# Editing a minibinder against a DUF4351 domain-containing protein

The target is a DUF4351 domain-containing protein from Duganella.

Target sequence: MMWIGPVEQSFIDKGWKKGQEAGLKKGLEQGLEQGLEQGRKEGAAALLRRQLIRRFGPLSQAAQRKLDKASLDQLEAWGDALPEAQTLKQVLSPA

Starting binder sequence: SRSERLRRELRAKLDQFKHDYRAGRIPGGEEALDILERLAEEALRAGDVRLFDAIASATGQVLRDERRRAAAQ

Modelled complex:
Amino acid sequence: MMWIGPVEQSFIDKGWKKGQEAGLKKGLEQGLEQGLEQGRKEGAAALLRRQLIRRFGPLSQAAQRKLDKASLDQLEAWGDALPEAQTLKQVLSPA
Amino acid sequence: SRSERLRRELRAKLDQFKHDYRAGRIPGGEEALDILERLAEEALRAGDVRLFDAIASATGQVLRDERRRAAAQ
């Protein structure tokens, strides 16, 4: 069994703790960023879905799937089109 | 301008919503979503995409809270 002095052990413990703290902090920051982006996307889809239902009535399964699969950029483009649109197809058409 | 005043008023309403929501003054998730939907409609009519994005973020938070409550049953 090898003896490690208290000073040497302290340096090892500090290095390990710093590595864990840095890795955890980076992971939390990346997770928070991804969560905020997903939240914006889910929020935009929910808002647009409510607006479409209010204006055009219940959505077909195909329309609902388009909303569920849309990127944030696509949801924003559809939202921008909505005030001028006369039909659901005009909103959800490919841009 | 009148357009800038409208956008400022809408941002203030969103800020008030956030304050009221966090204070528990809005009775439920569905009422919160109704308020946010109306604000989003006005933001889109004003052509303010940045405001729409802010409202979408708030909506996402409300949806997350509702999922958390449902999972706790």

All structures and outcomes described here come from computation, and none from experiment.

Step 1. The binder variant with Arg64 to Lys and Arg67 to Gly is predicted to be severely compromised relative to the starting design, our first reference. In that design, Arg67 on helix 3 forms a salt bridge with target Glu42, while Arg64 has no stable partner. The variant cannot be placed reliably on the target. Glycine removes the charge and tends to loosen a helix, which may explain the loss, although the two edits are not tested separately.

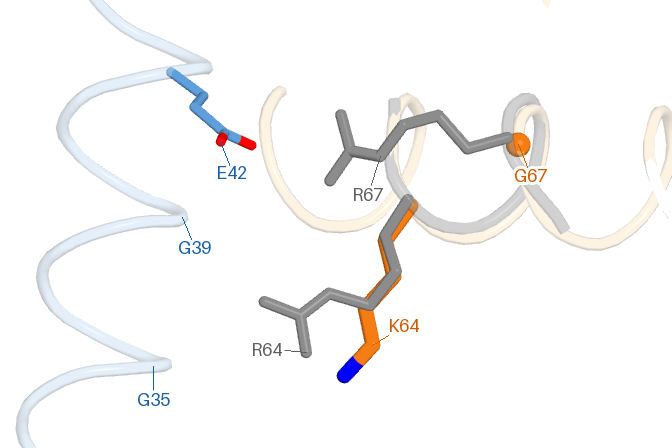
Arg64 to Lys and Arg67 to Gly, with old side chains in gray, new ones in orange, and target Gly35, Gly39 and Glu42 in blue. The close-ups each come from a single predicted structure, whose polar contacts are dashed; a bond that most other predictions lack is treated as absent in the text.

Step 2. Asp34 to Tyr gives a large predicted regression from the reference. Asp34, on binder helix 2, pairs with target Arg50, and with tyrosine there no dependable binding arrangement emerges. The likely reason is that a bulky, neutral ring cannot stand in for a small carboxylate facing a positive charge.

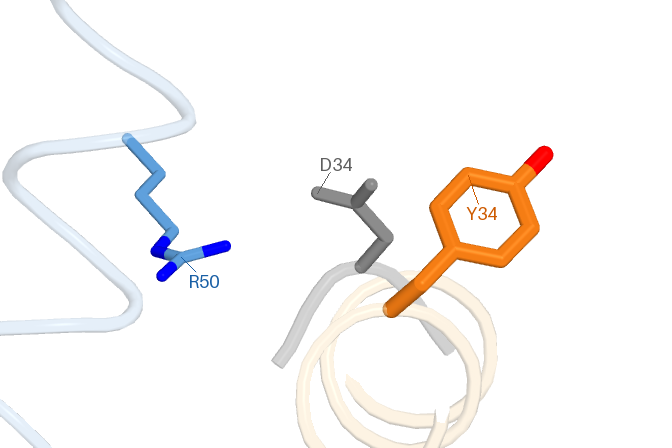
Asp34 to Tyr, shown with target Arg50.

Step 3. When Leu44 to Phe and Ile55 to Ser are applied, contact with the target should weaken sharply. Leu44 on helix 2 rests against target Gly79, and Ile55 on helix 3 grazes target Leu47. The variant's position is too uncertain to read new contacts from. Phenylalanine may crowd the close approach that the target's glycine allows, or serine may deprive the binder of hydrophobic support.

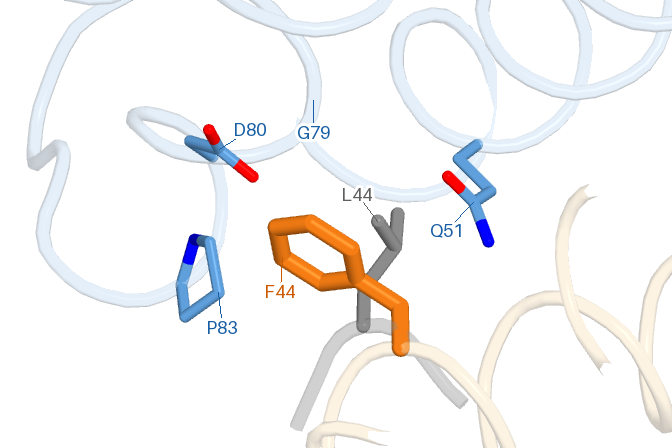
Leu44 to Phe, shown with target Gln51, Gly79, Asp80 and Pro83.

Step 4. Arg38 to Glu, compared with the reference, is predicted to reduce affinity greatly. Arg38 on helix 2 has no lasting contact with the target, and the variant yields no trustworthy complex, so contacts do not explain this result. One possibility is that another acid among the binder's Asp34, Glu37 and Glu41 destabilizes the helix through repulsion.

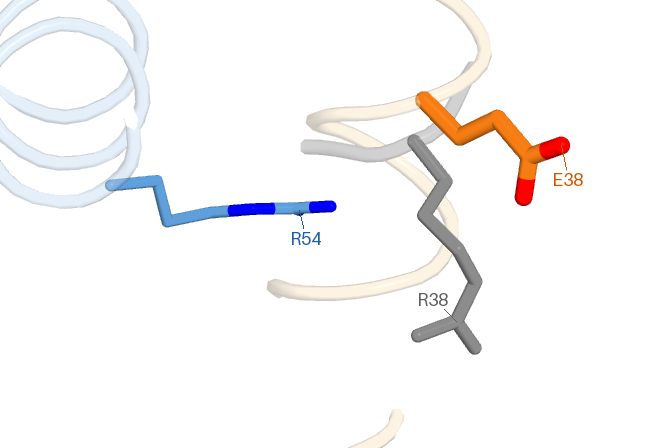
Arg38 to Glu, shown with target Arg54.

Step 5. The Val49 to Arg variant is modelled as an improved binder. Valine, on helix 3, only brushes target Glu76, whereas arginine lies along that residue and forms salt bridges with both it and target Asp80. A long, positive side chain appears to suit this acidic patch. Elsewhere, binder Glu37 gains a backbone hydrogen bond to target Gln51, and binder Leu63 loses its packing against target Glu42. The design with Arg49 becomes the reference.

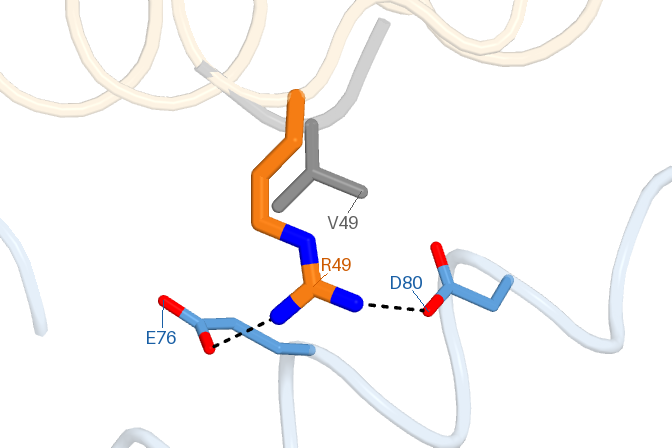
Val49 to Arg, shown with target Glu76 and Asp80.

Step 6. Leu33 to Pro with Glu41 to His gives a steep computed regression from the reference. Both sit on helix 2. Leu33 leans against target Arg50, which proline scarcely reaches, and the salt bridge from Glu41 to target Arg54 gives way to a faint contact between histidine and target Gln51. Binder Glu37 also loses a hydrogen bond to the backbone of that glutamine. Proline is a plausible culprit because it lacks the backbone NH that helps hold a helix together, but its share is not isolated.

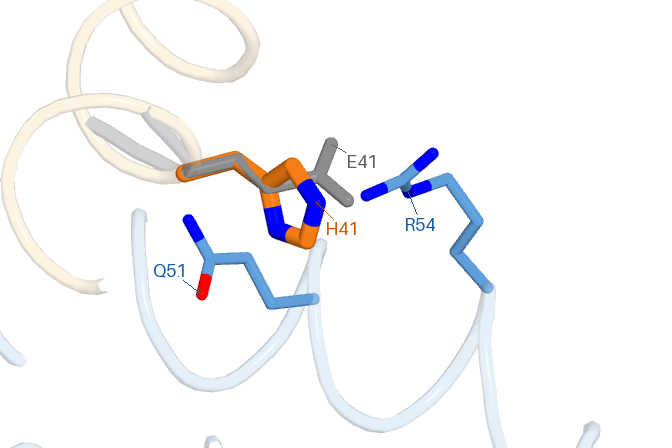
Glu41 to His, shown with target Gln51 and Arg54, with the old binder laid onto the new pose.

Step 7. When Ala40 to Met and Glu41 to Leu are applied, binding is expected to strengthen greatly. On helix 2, methionine keeps alanine's contact with target Leu47 using a larger side chain, while position 41 trades its salt bridge with target Arg54 for packing against target Gln51. Binder Leu36 now meets target Leu47 too, and binder Glu37 replaces its backbone-mediated hydrogen bonds to target Gln51 with a side-chain one. Binder Arg49 switches a salt bridge from target Asp80 to Asp73. Fuller nonpolar coverage around target Leu47 probably accounts for the gain, though the credit belongs to the pair. Both edits join Arg49 in the new reference.

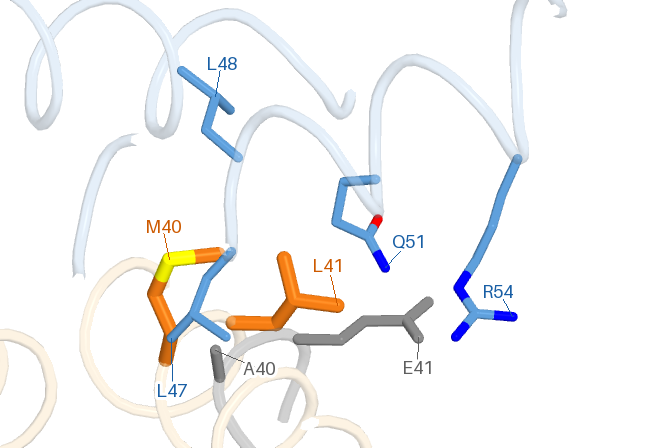
Ala40 to Met and Glu41 to Leu, shown with target Leu47, Leu48, Gln51 and Arg54.

Step 8. Asp53 to Ser with Arg64 to Ala, compared with the reference, is predicted to reduce affinity. Position 53 on helix 3 skims target Arg40 and Leu72 with either side chain. In this reference Arg64 hydrogen-bonds to the backbone of target Gly35, which alanine's side chain cannot do, and binder Leu63 also loses its packing against target Ala46 in the variant. The missing hydrogen bond is a reasonable suspect, but an effect of Ser53 cannot be excluded.

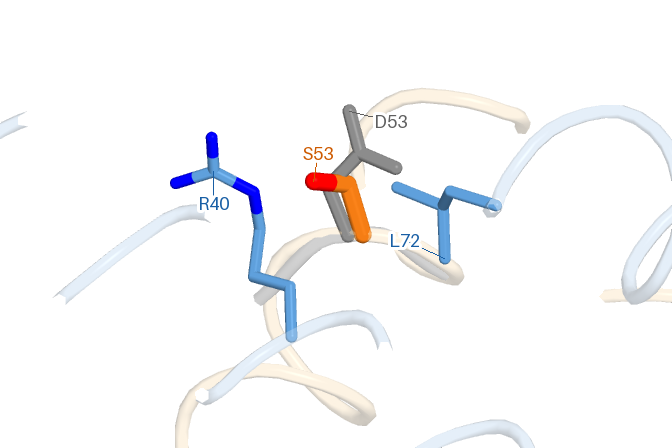
Asp53 to Ser, shown with target Arg40 and Leu72.

Step 9. The variant with Glu37 to Met and Arg49 to Lys is modelled as a badly compromised binder. Glu37 on helix 2 bridges to target Arg50 and Arg54 and hydrogen-bonds to target Gln51, whereas methionine settles against target Leu47 and Leu48. On helix 3, Lys49 lies against target Arg40 and lacks arginine's salt bridges to target Asp73 and Glu76, despite keeping the charge. Binder Leu41 also parts from target Gln51. The changed partners suggest that the binder shifts as both polar anchors are lost.

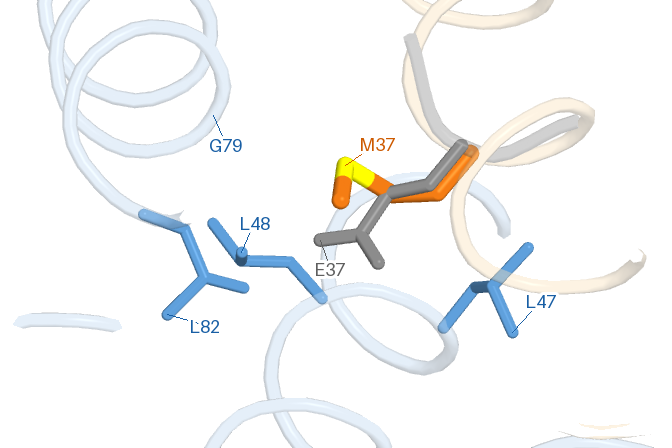
Glu37 to Met, shown with target Leu47, Leu48, Gly79 and Leu82, with the old binder laid onto the new pose.

Step 10. Leu39 to Ala with Glu66 to Asp gives essentially no predicted change from the reference. Neither position 39 on helix 2 nor position 66 on helix 3 engages the target consistently, before or after. That probably explains the tolerance, and neither edit is carried forward.

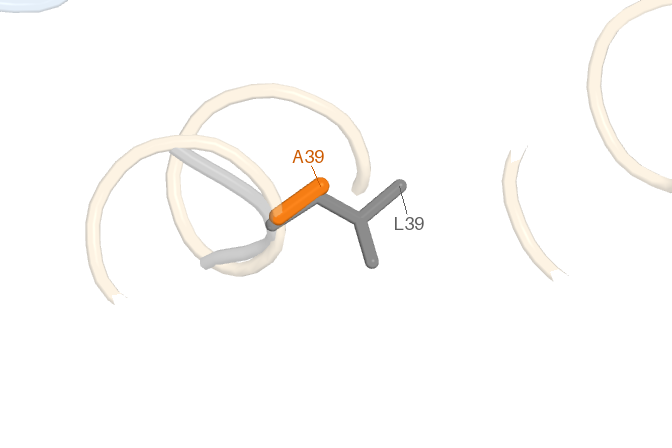
Leu39 to Ala, with no target residue close enough to draw.

Step 11. When Glu37 to Arg and Leu44 to Met are applied, binding is expected to weaken drastically. The first edit puts a positive charge where helix 2 paired with target Arg50 and Arg54, and the second alters a side chain that fits against target Glu76 and Gly79. No reliable complex is found. Charge repulsion is the natural inference, and the result agrees with step 9 in favoring an acid at position 37, although both steps include a second edit.

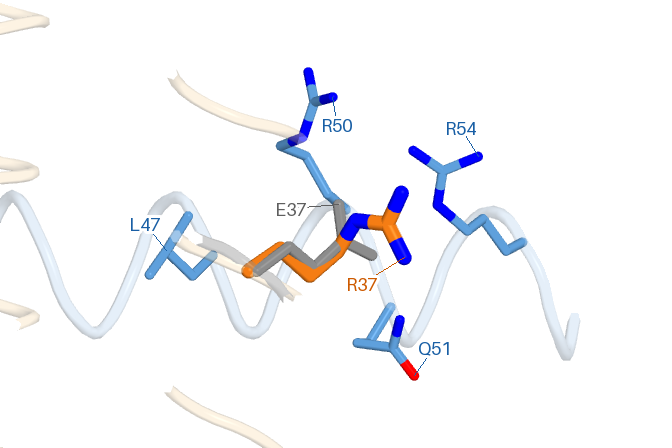
Glu37 to Arg, shown with target Leu47, Arg50, Gln51 and Arg54, with the variant laid onto the earlier design's pose.

Step 12. Thr59 to Asp, compared with the reference, is predicted to cut affinity severely. Thr59 on helix 3 nestles against target Gly43 and Leu47, and the variant's placement is unresolved. Burying a carboxylate on this nonpolar surface would strip away its water without supplying a countercharge, and nearby target Glu42 may add repulsion.

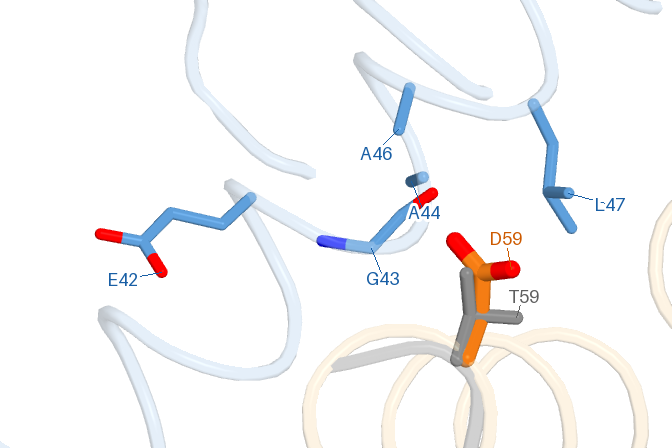
Thr59 to Asp, shown with target Glu42, Gly43, Ala44, Ala46 and Leu47, with the variant laid onto the earlier design's pose.

Step 13. The Ser57 to Ala variant is predicted to bind about as well as the reference. Both small side chains, on helix 3, sit against target Arg40, so the serine hydroxyl seems to contribute little. The reference keeps Ser57.

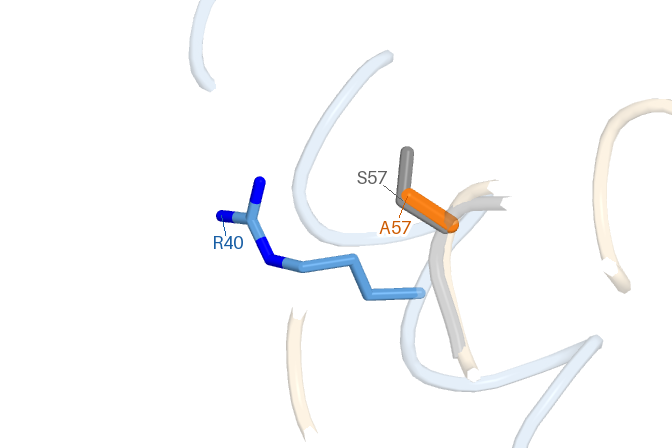
Ser57 to Ala, shown with target Arg40.

Step 14. Phe52 to Leu with Arg67 to Pro gives a major predicted regression from the reference. Phe52 on helix 3 spans target Ala44, Leu72 and Glu76, while Arg67 pairs with target Glu42. Neither replacement holds a stable contact, and binder Arg49 loses its bridge to target Asp73. Leucine may be too short to fill the ring's place, and proline may distort the helix as well as removing a charge. Either could account for the loss.

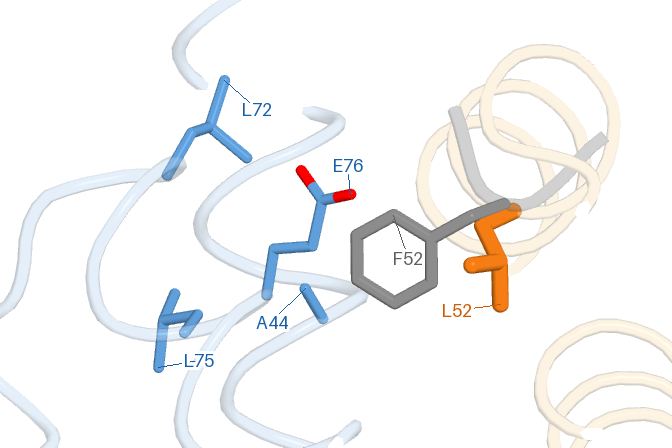
Phe52 to Leu, shown with target Ala44, Leu72, Leu75 and Glu76.

Step 15. When Lys18 to Ile is applied, binding is expected to persist largely unchanged. Neither side chain at this helix 1 position has a regular partner on the target. Binder Leu63 loses its packing against target Ala46 at no evident cost, which suggests that the same loss was not the main problem in step 8. The edit is not kept.

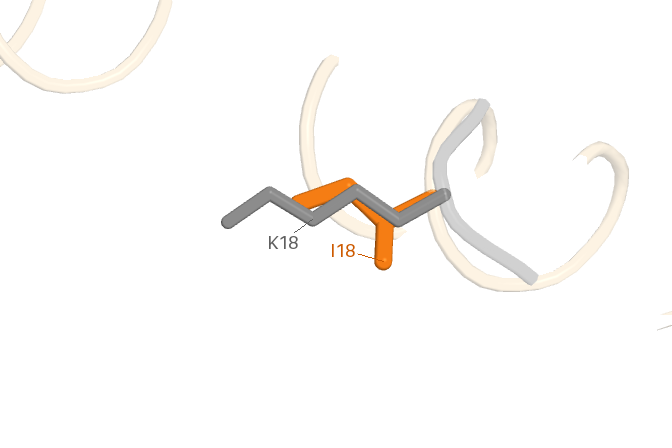
Lys18 to Ile, with no target residue near enough to show.

Step 16. Ala70 to Arg, compared with the reference, is predicted to roughly preserve affinity. Position 70 lies near the end of helix 3, and neither residue there makes sustained contact with the target. Unlike the arginine added in step 5, this one finds no acidic partner, so the placement of a charge appears to matter more than its mere presence. Ala70 stays.

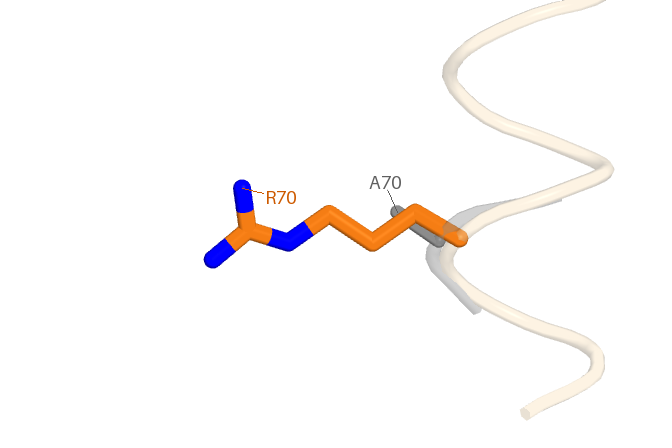
Ala70 to Arg, with no target residue within drawing range.

Step 17. The Ser57 to Tyr variant is modelled as roughly equivalent to the reference. Tyrosine keeps this helix 3 position's contact with target Arg40 and also reaches target Leu36. Together with step 13, this suggests a permissive site where extra contact brings no clear benefit. The edit is not adopted.

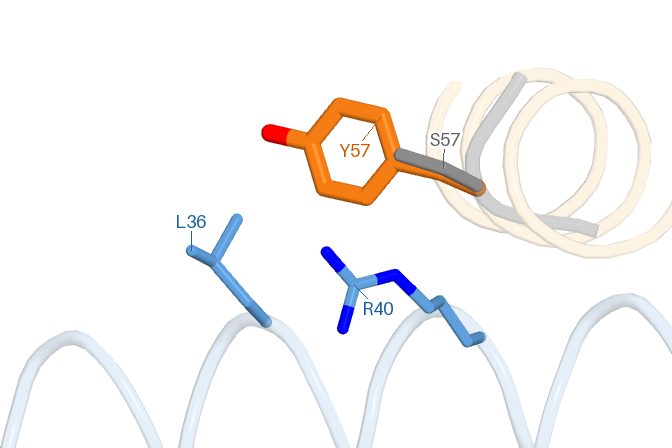
Ser57 to Tyr, shown with target Leu36 and Arg40.

The best design overall is the reference established in step 7. It carries Ala40 to Met, Glu41 to Leu and Val49 to Arg, has a confidently modelled interface, and is predicted to bind far better than the starting design.

Final binder sequence: SRSERLRRELRAKLDQFKHDYRAGRIPGGEEALDILERLMLEALRAGDRRLFDAIASATGQVLRDERRRAAAQ

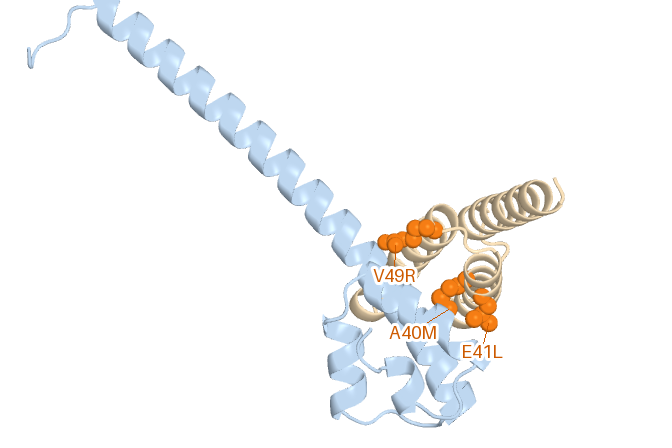
The final complex, with the target in pale blue, the binder in pale orange, and side chains that differ from the start as orange spheres.

The predictions favor a binder whose helices 2 and 3 cover the target's nonpolar patch at Gly43, Ala44 and Leu47 with uncharged side chains. Binder Leu36, Met40 and Thr59 surround target Leu47, while the aromatic Phe52 and small Ala56 meet target Ala44. Binder leucines at 33, 41 and 44 extend the packing, with Met40 and Leu41 supported as a pair.

Around that center, the predictions favor complementary charges. Acids at binder positions 30, 34 and 37 face target Arg50 and Arg54, arginine at 49 reaches target Asp73 and Glu76, and arginine at 67 pairs with target Glu42. Binder Arg64 adds a hydrogen bond to the target backbone. The evidence is cleanest for Asp34, Arg49 and Thr59, whose positions are each tested by a single edit.

The predictions argue against removing or reversing the acids at binder positions 34 and 37, placing an acid at 59, and putting proline or glycine into the contacting helices, though several of these warnings rest on paired edits. Shrinking Phe52 also looks risky, as does reversing the charge of Arg38 despite its lack of a stable target partner. Binder positions 18, 39, 57, 66 and 70 tolerate the substitutions tried, but show no predicted gain from them.